Target, the bacterial NADP-reducing hydrogenase subunit HndB: MPTVKSLDDLRKIKEQAMQKREIKTASGQAQVTVAMGTCGIAAGARETMKAVLETIEADQLQGIVVTQTGCIGLCEWEPIVQVTIGDQPKVTYGKVTPERAQQILKEHVVGGQVVKNLVVPA

Starting nanobody, numbered sequentially along the chain: AVQLQASGGGFVQPGGSLRLSCAASGFTVSSYNMGWFRQAPGKEREFVSYIYSIDGTTYYADSVKGRFTISRDNSKNTVYLQMNSLRAEDTATYYCAKYSSNIPVLGDFEVDYWGQGTQVTVSS

Predicted complex (target, then binder):
Amino acid sequence: MPTVKSLDDLRKIKEQAMQKREIKTASGQAQVTVAMGTCGIAAGARETMKAVLETIEADQLQGIVVTQTGCIGLCEWEPIVQVTIGDQPKVTYGKVTPERAQQILKEHVVGGQVVKNLVVPA
Amino acid sequence: AVQLQASGGGFVQPGGSLRLSCAASGFTVSSYNMGWFRQAPGKEREFVSYIYSIDGTTYYADSVKGRFTISRDNSKNTVYLQMNSLRAEDTATYYCAKYSSNIPVLGDFEVDYWGQGTQVTVSS
Repeated sequence: MPTVKSLDDLRKIKEQAMQKREIKTASGQAQVTVAMGTCGIAAGARETMKAVLETIEADQLQGIVVTQTGCIGLCEWEPIVQVTIGDQPKVTYGKVTPERAQQILKEHVVGGQVVKNLVVPA
Repeated sequence: AVQLQASGGGFVQPGGSLRLSCAASGFTVSSYNMGWFRQAPGKEREFVSYIYSIDGTTYYADSVKGRFTISRDNSKNTVYLQMNSLRAEDTATYYCAKYSSNIPVLGDFEVDYWGQGTQVTVSS
């Protein structure tokens, strides 16, 4: 049984535990996309992006890649956040305030449950 | 003071290759997420490539996947962009970027320093 003798050993043990939990999540890597076109920025997309990053950091969430995109043609729904988990279909959320971004991360990205009332209508 | 010096641009024919360099000073490149962006005249600056500091995982825009490779040489404190199979649409000024965040962000959010650009022109 290996003895834990250093900060590096502790970090590796913690990382292995996080990887084990991440492997147990349903779908693998999550992608969270914030639309950062002119319409989105005017509607508050920078604050929404900041909330996404702050939530990931504060809750030490793993397996999330954050991306930016330009205008996707839904300016009336800005700020827009799109979530893709593994091979599941992309879900597009609209009117995403910083508080709603936190909710989407906790309920959909971590909890696996689409936040249906925030989904942009088809 | 943080400085990023991009170089290696030039004129090249379609199908050709170039290697861009981004020499950093004032910080250690292996400690920060680094990226490449490009901007063609009259267009917005767009993400090209990114290297994650912690594990060296690389990310690419779809338009350059399979043709471009980001890398770093920690002994030279330098980030590279190897550009192969160049096309006319790759013509742009290329910028290297230093990120302040440890979260992988494929975009310009959390970029805290930009290099001076180096021009790449791909012409038939």

All structures and binding effects described here, however plausible, were computed rather than measured.

## Step 1: G107P/F109V

Consider G107P/F109V, in the binder's CDR3. Relative to the starting design, predicted affinity fell sharply. F109 had packed against target M36, R46, M49 and L53 and made a backbone hydrogen bond to target Q68, which G107 only grazed. The variant could not be placed reliably. A smaller hydrophobic side chain or a stiffer backbone could each have been responsible.

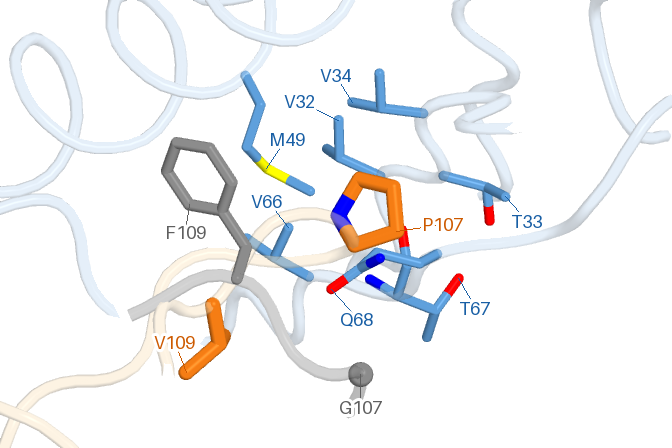
G107P/F109V laid onto the earlier pose near target M49, V66, T67 and Q68, with old side chains gray, new ones orange and target residues blue. The close-ups each come from a single predicted structure, whose polar contacts are dashed; the description keeps to bonds found in a majority of the models.

## Step 2: I54R/I103V

Carrying I54R/I103V, the binder improved in predicted binding and became the current lead. In CDR2, I54 had made no lasting contact, whereas the long, polar arginine hydrogen-bonded to target Q62. In CDR3, V103 kept the packing against target L53 and I56 and added E57. Either edit could have helped.

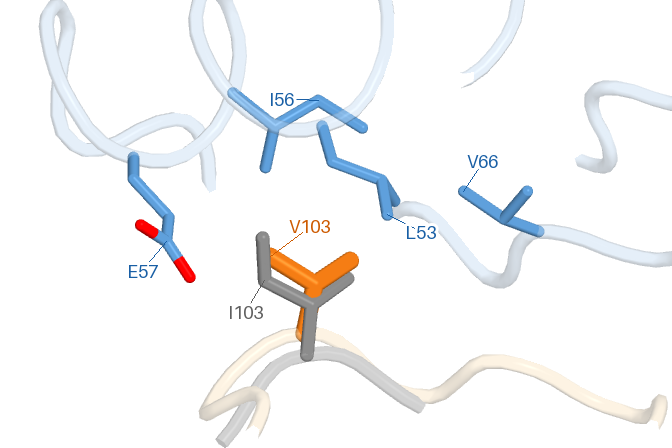
I103V beside target L53, I56, E57 and V66.

## Step 3: P104I/V105L

The P104I/V105L variant, modelled with the target, was seemingly a much stronger binder and became the current lead. Like proline, I104 lay against target V65 and shared a backbone hydrogen bond with V66. The longer L105 exchanged target L53 for M49 and V66. Isoleucine favors an extended backbone, which may have suited pairing with this target strand.

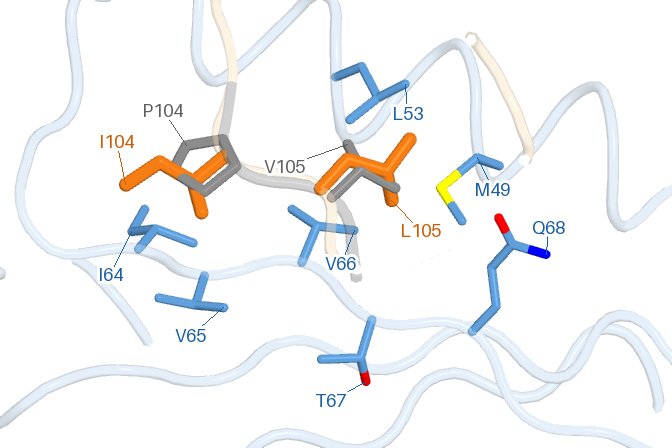
P104I/V105L beside target M49, L53 and I64 through Q68.

## Step 4: I104M/L106T

What I104M/L106T did to predicted binding was weaken it greatly. Both original residues had formed backbone hydrogen bonds with target V66, with I104 covering target V65 and L106 covering V65 and T67. No dependable pose emerged. Flexible methionine or small, polar threonine may have undermined the pairing.

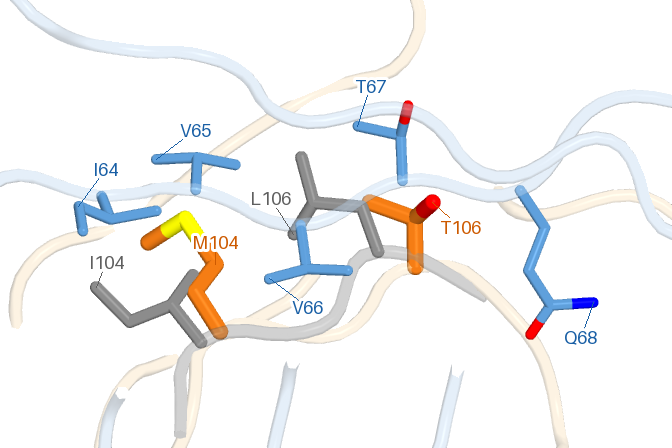
I104M/L106T laid onto the earlier pose beside target I64 through Q68.

## Step 5: S31T/L105V

The binder was changed by S31T/L105V, with essentially no net effect on predicted binding, so the current lead stayed. Position 31, in CDR1, made no stable contact either way. The pose shifted, and V105 met target L53 instead of M49 and V66. Tolerance of this reversal suggested that P104I had mattered more in step 3.

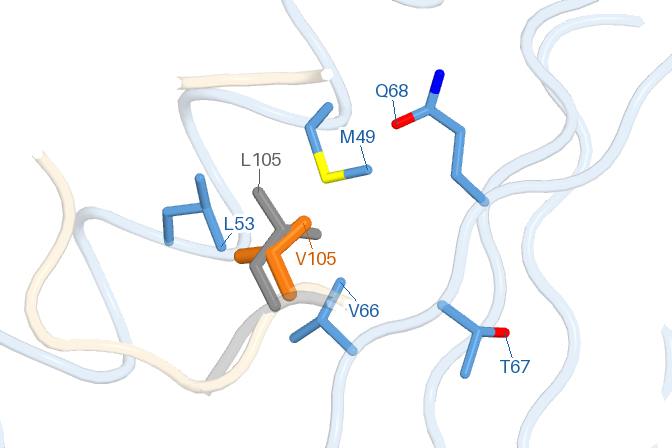
L105V beside target M49, L53 and V66 through Q68.

## Step 6: N102H/L105V

Consider N102H/L105V. Relative to the current lead, computed affinity was neither clearly raised nor lowered, and the pair was not kept. N102 had hydrogen-bonded to target E57, which histidine only brushed, while V105 again traded target M49 and V66 for L53. That hydrogen bond appeared dispensable.

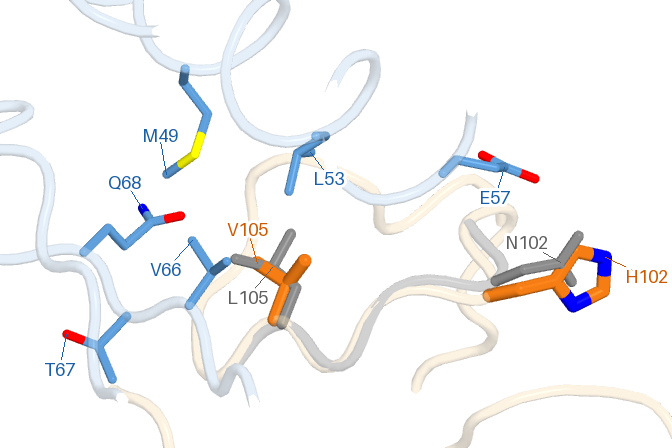
N102H/L105V beside target M49, L53, E57 and V66.

## Step 7: Y52S/I104P

Carrying Y52S/I104P, the binder was severely impaired in predicted binding. Proline retained the backbone hydrogen bond to target V66 but lost isoleucine's packing against V65, again suggesting that I104 mattered. Neither residue at CDR2 position 52 steadily touched the target, although removing tyrosine could have acted indirectly.

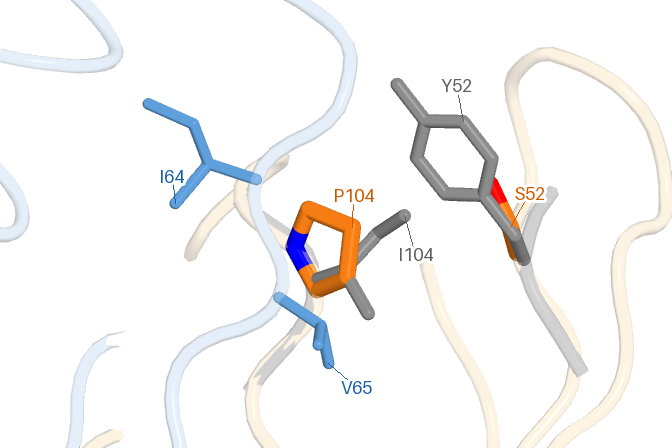
Y52S/I104P with target I64 and V65.

## Step 8: R54Q/V103L

The R54Q/V103L variant, modelled in the complex, was seemingly a far weaker binder. The shorter glutamine lost arginine's hydrogen bond to target Q62, while L103 met target L53 and I56 as valine had. The lost bond offered one explanation, but leucine's different branching might also have fitted poorly.

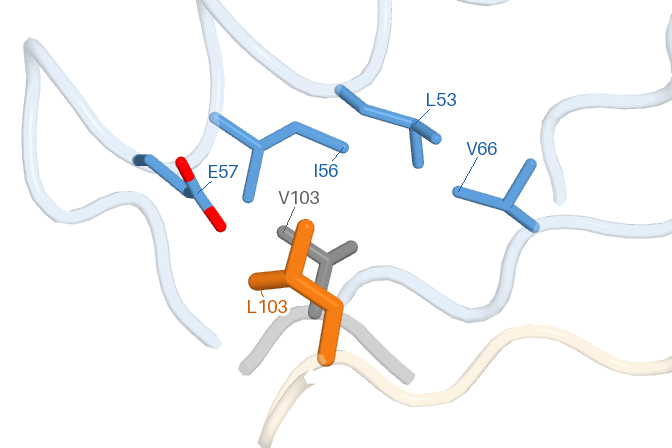
V103L beside target L53, I56, E57 and V66.

## Step 9: Y59F/L106T

What Y59F/L106T did to computed binding was weaken it substantially. In CDR2, F59 preserved tyrosine's contact with target V65. T106 kept the backbone bond to target V66 but lost the packing against V65 and T67. Together with step 4, this suggested that the backbone pairing needed leucine's hydrophobic cover, though L106T was not tested alone.

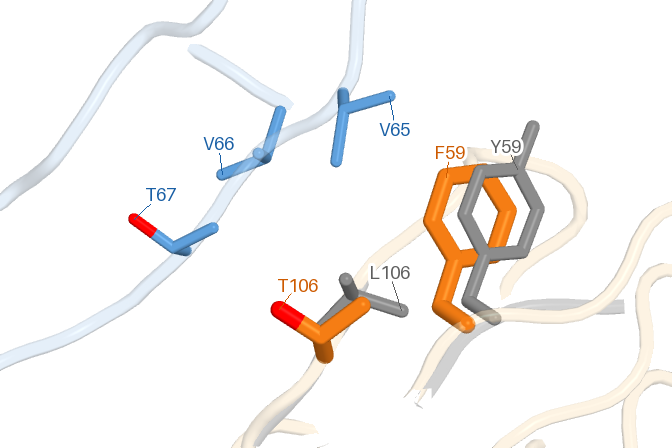
Y59F/L106T beside target V65, V66 and T67.

## Step 10: S31T/V103I

The binder was changed by S31T/V103I. Little followed for predicted binding, and the current lead stood. Position 31 still lacked a stable contact, and I103, like valine, rested on target L53 and I56. Their apparent equivalence made I54R the likelier source of the gain in step 2.

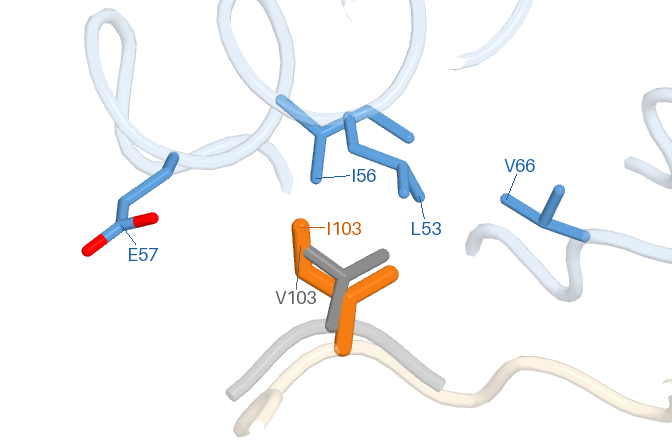
V103I beside target L53, I56, E57 and V66.

## Step 11: N102H/E110A

Consider N102H/E110A. Predicted affinity rose, and this variant became the current lead. H102 gave up the hydrogen bond to target E57, and A110 only skimmed target L53, where glutamate had packed. These diminished contacts did not explain the gain. Removing a negative charge near the target helix bearing E57 may have helped.

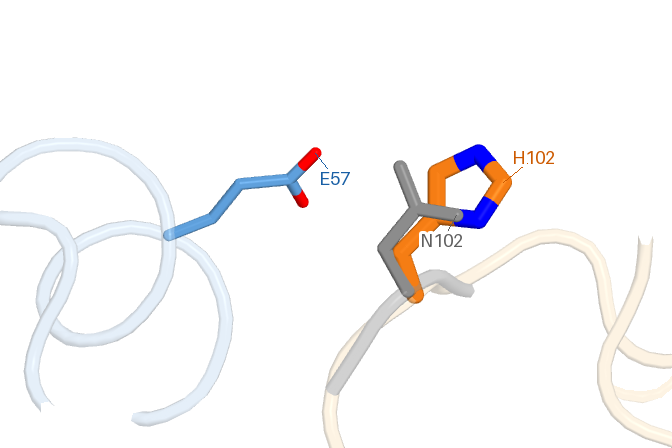
N102H beside target E57.

## Step 12: L105I/F109D

Carrying L105I/F109D, the binder was impaired in modelled binding. I105 touched target M49, L53 and V66, as leucine did in the current lead. D109 gained a salt bridge with target R46 and retained the M49 contact and backbone bond to Q68, but lost M36, K50 and L53. The charge pair apparently could not replace the ring's broad packing.

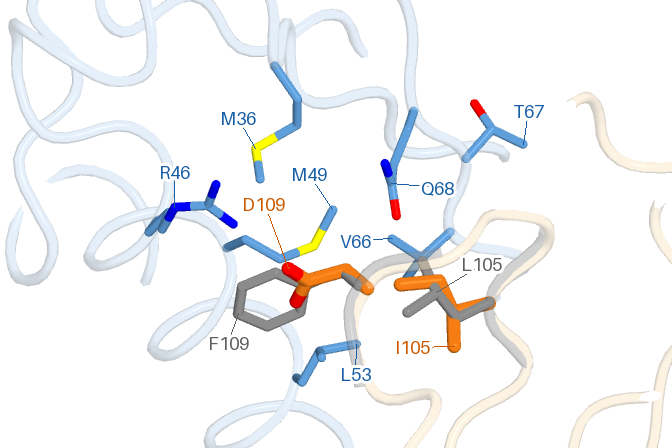
L105I/F109D beside target M36, R46, M49, L53, V66 and Q68.

## Step 13: S101Y/G107H

The S101Y/G107H variant, as modelled, was seemingly a much weaker binder. Where the small residues had scarcely reached the target, Y101 pressed against its L53, E54 and E57, and H107 against its Q68. Binder H102 also gained hydrogen bonding and packing with target E57. However, L105 lost target M49, and D108 lost its hydrogen bonds to target Q68. The added bulk probably displaced more valuable interactions.

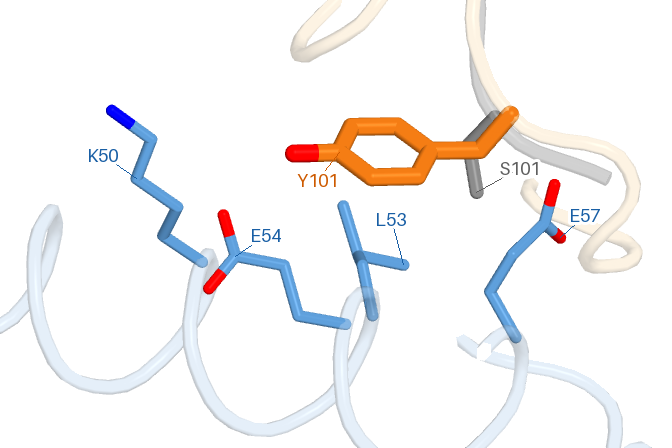
S101Y near target K50, L53, E54 and E57, with the old binder laid onto the new pose.

## Step 14: L105W/D108S

What L105W/D108S did to predicted binding was weaken it sharply. W105 kept leucine's target partners, M49, L53 and V66, but S108 lost aspartate's hydrogen bonds to target Q68. New contacts from binder S101 and V103 to target E57 did not compensate. Losing Q68 was a plausible cause, as was crowding by tryptophan.

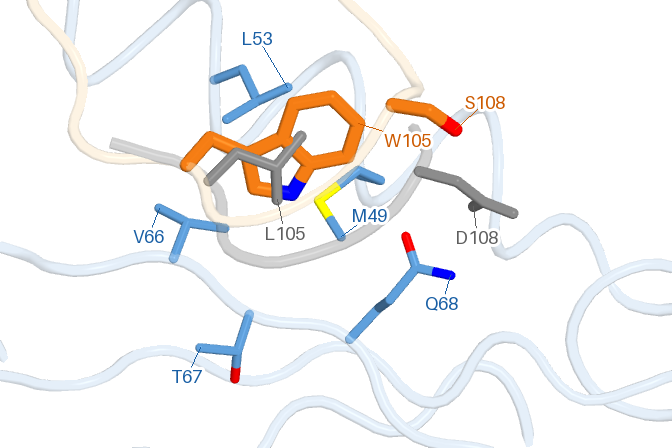
L105W/D108S beside target M49, L53 and V66 through Q68.

## Step 15: G107T/D108T

The binder was changed by G107T/D108T, and a large predicted impairment followed. T107 packed against target T67 and Q68, where glycine had made little contact. T108 still hydrogen-bonded to target Q68 but lost the backbone bond. The pose moved, binder S101 and V103 reached target E57, and L105 left target M49. As in step 13, a side chain at 107 may have unseated the loop.

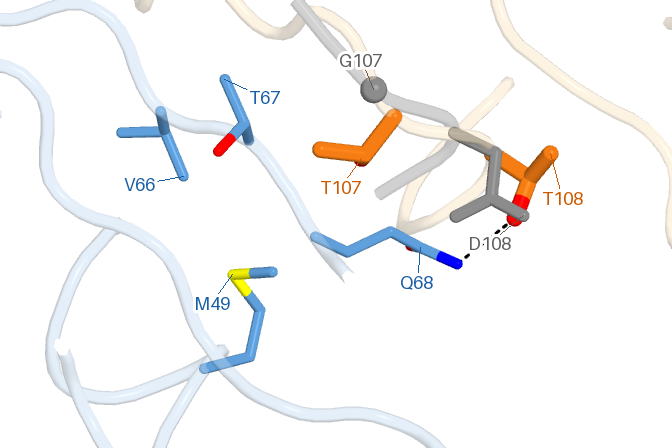
G107T/D108T near target M49 and V66 through Q68, with the old binder laid onto the new pose.

## What the predictions favored

The best design came from step 11, carried I54R/N102H/I103V/P104I/V105L/E110A, and was predicted to bind far better than the start, with a confidently modelled interface.

Final sequence: AVQLQASGGGFVQPGGSLRLSCAASGFTVSSYNMGWFRQAPGKEREFVSYIYSRDGTTYYADSVKGRFTISRDNSKNTVYLQMNSLRAEDTATYYCAKYSSHVILLGDFAVDYWGQGTQVTVSS

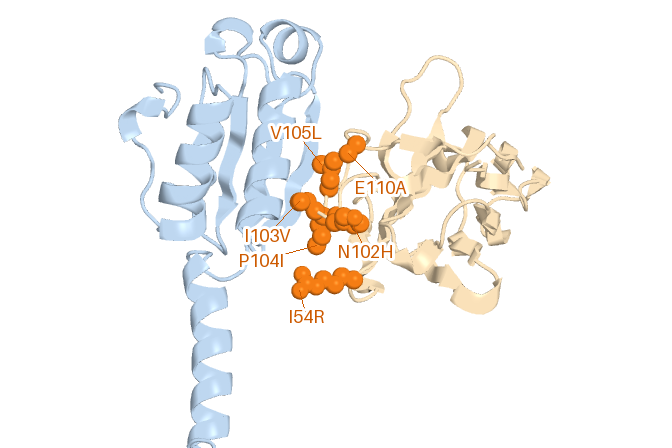
The final complex, with the target pale blue, the binder pale orange and side chains differing from the start as orange spheres.

The predictions favored a CDR3 paired with the target strand at V66, with binder I104 and L106 supplying backbone hydrogen bonds and hydrophobic cover, and Y59 also resting on target V65. Against the target helix, they favored valine or isoleucine at binder position 103, leucine or valine at 105, and the aromatic F109. Binder D108 held target Q68, probably helped by the small G107. R54 and A110 each accompanied a gain, although neither was isolated or ranked among the final interface's main contacts.

The changes to avoid, all inferred from paired edits, were replacing binder R54, I104, G107 or D108, shrinking L106 or F109, and placing leucine at 103 or tryptophan at 105. Extra contacts with target E57 did not make up for disturbing the hydrophobic core of the interface or the hydrogen bonds to target Q68.